Minibinder design against a bacterial molybdopterin synthase sulfur carrier subunit

The target is a bacterial molybdopterin synthase sulfur carrier subunit.

Target sequence: MSTVKFPSVLRANVGGAREVEAGGSTIGEVLDALVAAYPALRDQLFTDEGELNRFVNVYLNGQDVRYLDGPSTPVAAADEVRLLPAMAGGAGEARRTASGETRRSWGDEAWRPAAR

Starting binder sequence: PSLADLEQDIETLRLTRKRIRNLRADVARAASQGDKGALKYFSEILAAFLKNEKFWQALIDRRMAQ

Backbone model:
């Protein structure tokens, strides 16, 4: 089980927790477990299309997973996961999401959480 | 505020600054390559994280003043 630590602005979304232990052997599985436990996190972390919000960052032991293997990044016991949620000003309503432009995935690579 | 809460928010600020440094490099690279799409994309994210940095610094300052 890895430890997931939440910045204070997410307290309402995680029932007041400052940290939780989460199952999963990859970052994608950890995030899926978190959303299953705390459904209010879904819209904080993911777009309607199931991709990680580009204004959200996930760090594994201080390393940005976008520069590792994204959702497939391995997670071991005693690993530390931290979330940087989208802030109100960072929601990016006009994120040049109009179709027809080159869209970067996150890493910029797109990933999808497990089925909705 | 507990020391654990303060430590979590300080680490969040540190990671926010780390992202800002990477984003500045991305903006500079896009500009040097003449890639206007990437320049706009990364500049928008950079602006958001600069606002996030100010938020976290202000929150930490407020907590330390208590």
């Amino acid at each position: 089980m890895s430890t997931v630590k939440f910045p204070s602005v997410l307290r309402a979304n995680v029932g007041g927790a400052r940290e939780v232990e989460a199952g999963g052997s990859t970052i994608g599985e950890v995030l899926d477990a978190l959303v299953a436990a705390y459904p209010a996190l879904r819209d904080q972390l993911f777009t309607d299309e199931g991709e990680l919000n580009r204004f959200v960052n996930v760090y594994l032991n201080g390393q940005d997973v976008r520069y590792l293997d994204g959702p497939s990044t391995p997670v071991a016991a005693a690993d530390e996961v931290r979330l940087l949620p989208a802030m109100a000003g960072g929601a990016g309503e006009a994120r040049r999401t109009a179709s027809g432009e080159t869209r970067r995935s996150w890493g910029d690579e797109a990933w999808r959480p497990a089925a909705r | 505020p507990s020391l654990a809460d303060l430590e979590q928010d300080i680490e969040t600020l540190r990671l926010t600054r780390k992202r800002i440094r990477n984003l500045r490099a991305d903006v500079a690279r896009a500009a040097s390559q003449g890639d206007k799409g990437a320049l706009k994309y990364f500049s928008e994210i950079l602006a958001a994280f600069l606002k996030n940095e100010k938020f976290w610094q202000a929150l930490i300052d407020r907590r330390m003043a208590q």

None of these binders has been made or assayed, so every structure and binding effect here is a prediction.

Step 1, F49→Y in the binder's second helix, is predicted to improve binding. Phenylalanine rests against target F55. Tyrosine keeps that contact, hydrogen bonds to the same residue's backbone and reaches target L84, which binder T12 stops touching. The hydroxyl probably anchors a ring that already fits. This variant becomes the current lead.

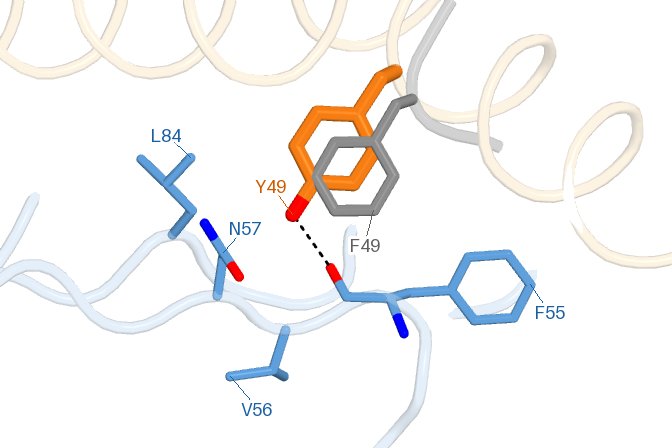
F49→Y beside target F55, V56, N57 and L84, with the old side chain in gray, the new one in orange and target residues in blue. Only one of the repeated predictions is pictured each time, with dashes for its possible hydrogen bonds; the discussion ignores those that don't recur across predictions.

Step 2 makes E11→Y in the first helix, and predicted binding improves. Both side chains lie against target R82, but an aromatic ring may offer the arginine a broader surface. Elsewhere, binder Y49 gains a hydrogen bond to the backbone of target N57, while binder A4 loses contact with target R18. The change is kept.

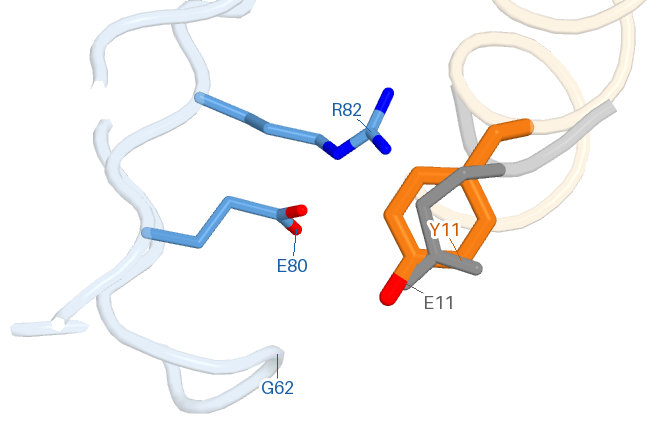
E11→Y with target G62, E80 and R82.

Step 3, P1→M/L15→I/R19→Q, is predicted to impair binding severely. In the current lead, binder P1 has no stable contact, L15 sits against target Y59, R82 and L84, and binder R19 touches target N57 and pairs with D64, despite the nearby positive charge of R66. The variant cannot be placed reliably on the target. Altered packing or loss of the salt bridge could be responsible, but no single change can be blamed, and all three are dropped.

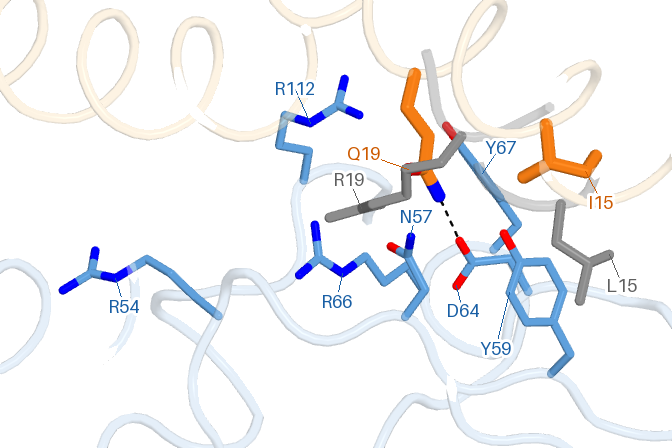
L15→I/R19→Q with target N57, Y59, D64, R66 and Y67.

In step 4, Q8→L in the first helix leaves predicted binding about the same. Glutamine hydrogen bonds to target R11 and the backbone of target R18. Leucine instead leans on target K5 and R18, and binder A4 regains its contact with the latter. Nonpolar packing seems to offset the lost hydrogen bonds. The current lead stands.

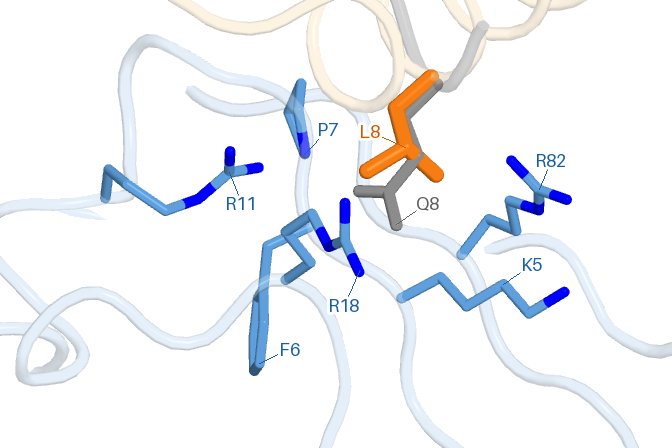
Q8→L among target K5, P7, R11 and R18.

Step 5, P1→S at the binder's N terminus, is predicted to impair binding. Neither residue holds a lasting contact with the target. Binder Y49 loses its bond to the backbone of target N57, while binder A4 meets target R18 and binder R63 hydrogen bonds to target S8. These mixed shifts do not clearly explain the result, and the change is set aside.

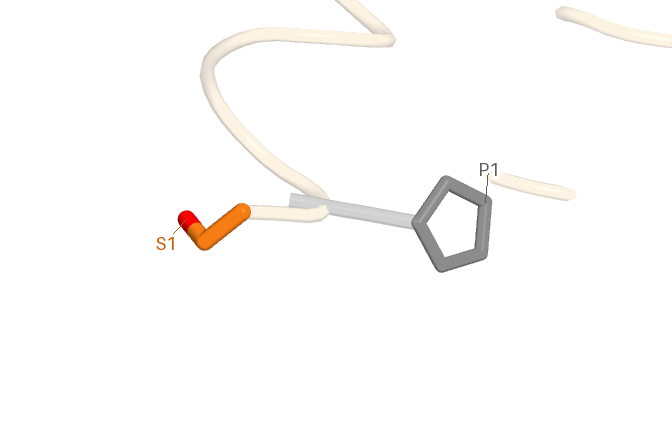
P1→S, with the old binder overlaid on the new pose and no target residue near enough to draw.

Step 6 combines P1→S/Q8→L/K18→M and is predicted to improve binding. The backbone of binder S1 now hydrogen bonds to target R18, as binder S2 gives up its own bond there. Binder L8 lies against target K5 and R18, and binder A4 also touches that arginine. Further along the first helix, M18 trades lysine's hydrogen bond to the backbone of target G62 for contact with target Y59, whose ring suits a flexible, nonpolar side chain. Binder Y49 loses its bond to target N57. Methionine is never tried alone, so the gain may come from it or from the combination. All three changes enter the current lead.

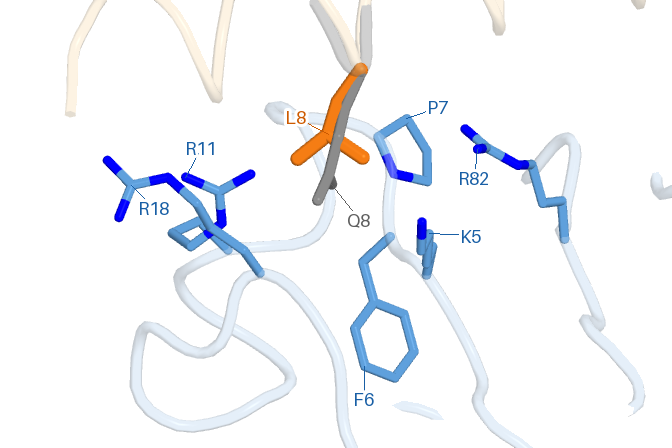
Q8→L, one of this step's changes, with target K5, P7, R11 and R18.

With F55→M in the binder's second helix, step 7 is predicted to impair binding. The phenylalanine spans target V9 and M87, whereas methionine touches only M87. A broad, rigid ring appears better at covering this hydrophobic patch, and phenylalanine stays.

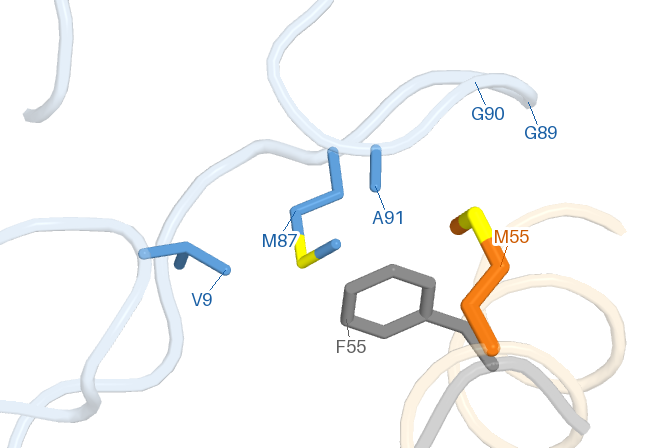
Binder F55→M with target V9, M87 and A91.

Step 8, S2→T at the start of the first helix, makes little difference to predicted binding. Neither side chain engages the target steadily, so the added methyl group probably has nothing to meet. It is not adopted.

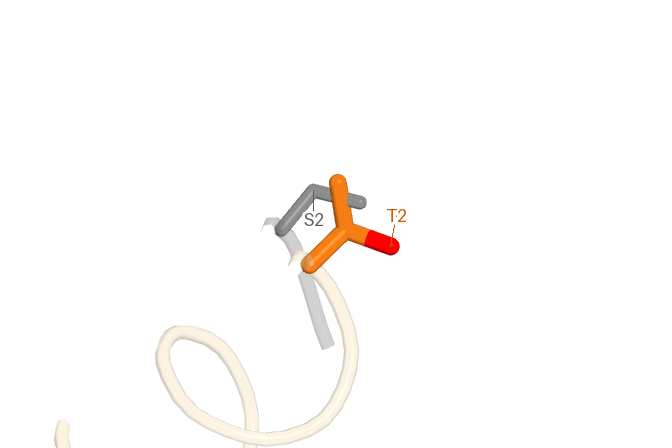
S2→T, with no target residue within drawing distance.

Step 9 introduces T16→M/E44→Q/N52→D, which is predicted to impair binding greatly. Beforehand, binder T16 only grazes target L84, while on the second helix E44 forms a salt bridge with target R54 and binder N52 rests on target M87. No dependable pose emerges for the variant. Neutralizing the glutamate and placing a charge beside methionine are both plausible costs, but the three changes cannot be separated. None is kept.

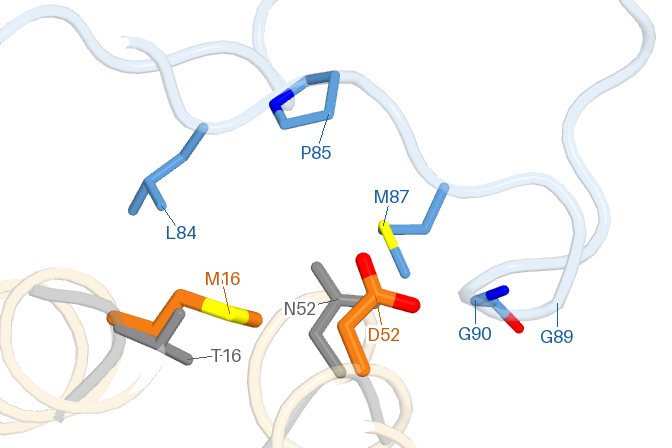
T16→M/N52→D overlaid on the earlier design's pose, near target L84, P85 and M87.

For step 10, R63→Q late in the second helix, predicted binding is essentially unchanged. Arginine hydrogen bonds to target S8, which the shorter glutamine only brushes, and the bond to target R18 passes from binder S1 to S2. The arginine's bond seems to contribute little. The current lead stays as it is.

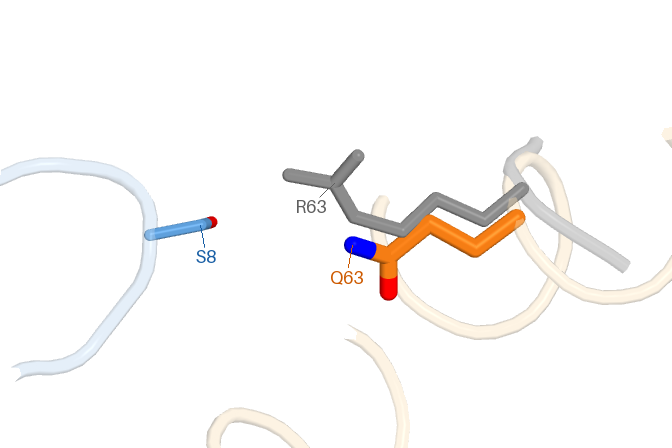
R63→Q beside target S8.

Step 11, T16→M/R19→Q/D26→E along the first helix, is predicted to impair binding sharply. Binder M16 makes fuller contact with target L84, and binder Q19 stays against target N57 while hydrogen bonding to Y59 and D64. Binder residue 26 remains marginal, skimming target Y67 and P113 instead of R66 and Y67. Binder Y49 gains a bond to target N57, but the backbone of binder L15 loses its bond to target Y59. That loss, or removal of a positive charge near target D64, may matter, though the contacts do not account for so large a drop. The set is discarded.

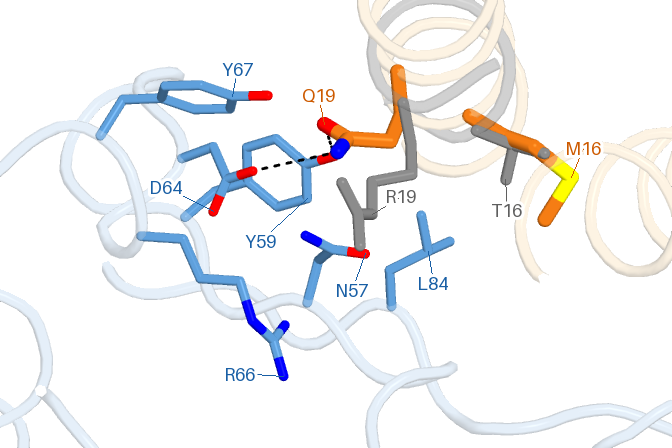
T16→M/R19→Q with target N57, Y59, D64 and L84.

In step 12, K51→Q in the second helix has no clear effect on predicted binding. Neither residue keeps in touch with the target, suggesting that the charge is dispensable. Lysine is retained.

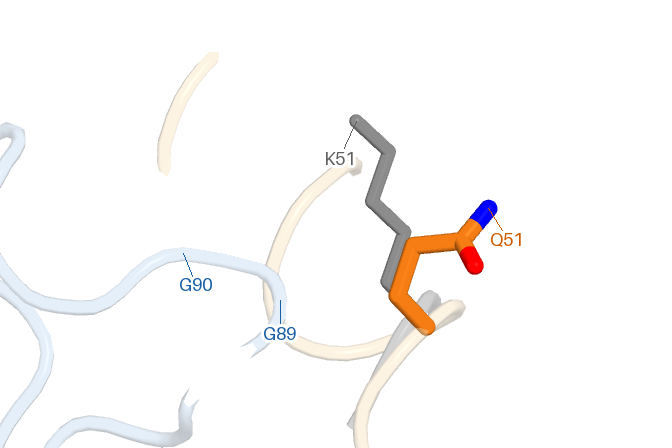
K51→Q near target G89 and G90.

Step 13 makes D5→P in the first helix, and a large loss of binding is predicted. Aspartate forms salt bridges with target R11 and R18, and the proline variant has no trustworthy placement. Proline removes the charge and may also distort the helix, so either effect could be at work. Aspartate stays.

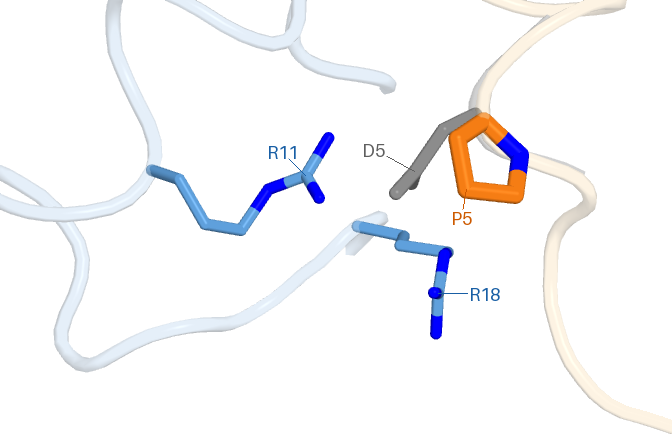
D5→P superimposed on the earlier design's pose, with target R11 and R18.

Step 14, K51→T, leaves predicted binding roughly level. Threonine, like lysine and glutamine, finds no regular partner on the target, which fits a position outside the working interface. The change is not carried forward.

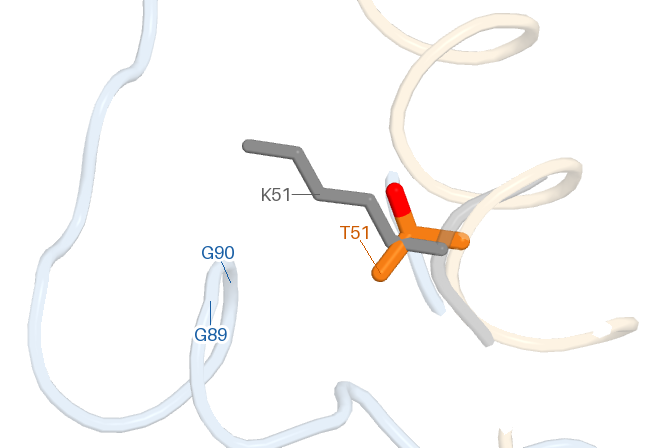
K51→T near target G89 and G90.

In step 15, L15→Y in the first helix is predicted to impair binding. Tyrosine preserves leucine's backbone hydrogen bond to target Y59 and its packing against Y59, R82 and L84, and it also reaches target G62. The contacts alone do not explain the decline, although the larger, more polar ring may fit less comfortably. Leucine remains.

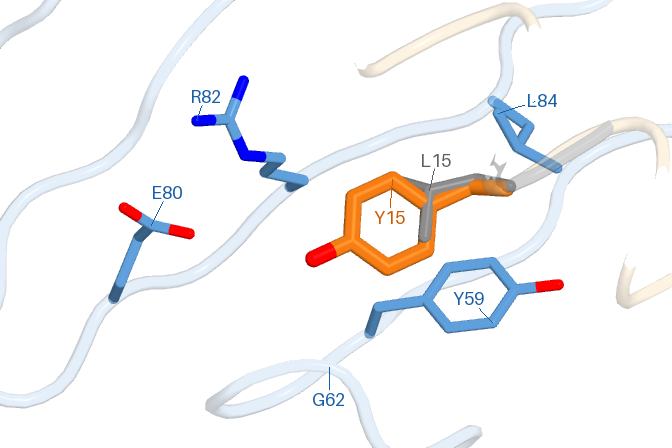
L15→Y among target Y59, G62, R82 and L84.

Step 16, R29→S toward the end of the first helix, is predicted to impair binding heavily. Arginine lies against target A114, and with serine the binder's position becomes uncertain. That modest contact hardly explains the effect, so arginine's charge or its support of the helix may also count. The change is dropped.

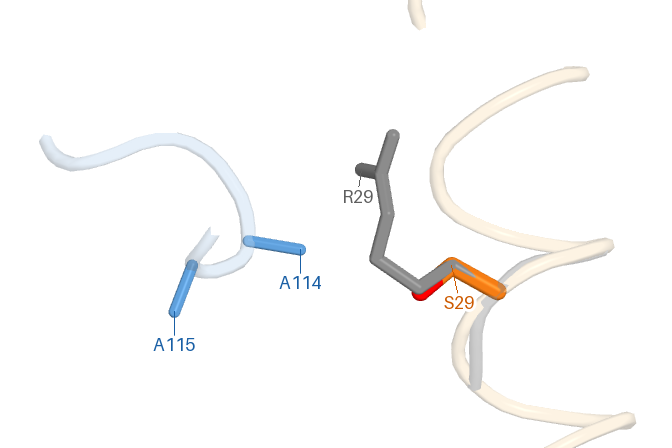
R29→S laid over the earlier design's pose, with target A114 and A115.

The best design overall comes from step 6. It carries P1→S/Q8→L/E11→Y/K18→M/F49→Y and is predicted to bind far better than the starting design, with a confidently modelled interface.

Final binder sequence: SSLADLELDIYTLRLTRMRIRNLRADVARAASQGDKGALKYFSEILAAYLKNEKFWQALIDRRMAQ

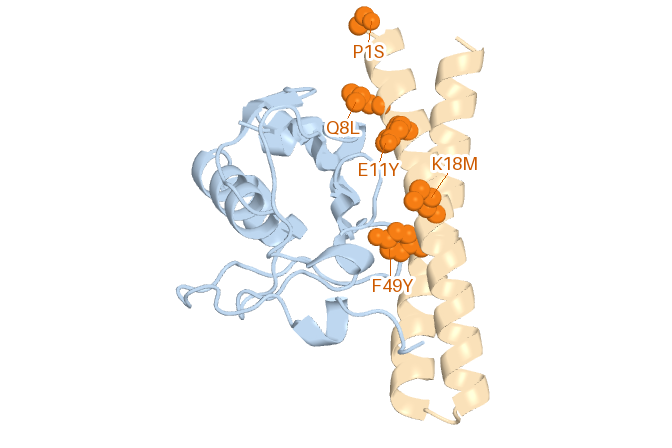
The final complex, with the target in pale blue, the binder in pale orange and side chains that differ from the start as orange spheres.

The predictions favor a binder that covers the target's hydrophobic surface with well-fitted side chains: tyrosine at 49 against target F55 and L84, leucine at 15 against target Y59, R82 and L84, and phenylalanine at 55 across target V9 and M87. Tyrosine at 11 suits target R82. Serine at 1, leucine at 8 and methionine at 18 are favored as a group. Around this core, the predictions support keeping aspartate at 5 for target R11 and R18, and arginine at 29. Binder R19, E44 and N52 may also be worth preserving, though that evidence comes only from combined changes. Binder positions 2, 51 and 63 tolerate the changes tried without benefit. The predictions argue against proline at 5, tyrosine at 15, serine at 29, methionine at 55 and serine at 1 on its own, and against assuming that extra contacts make a better design.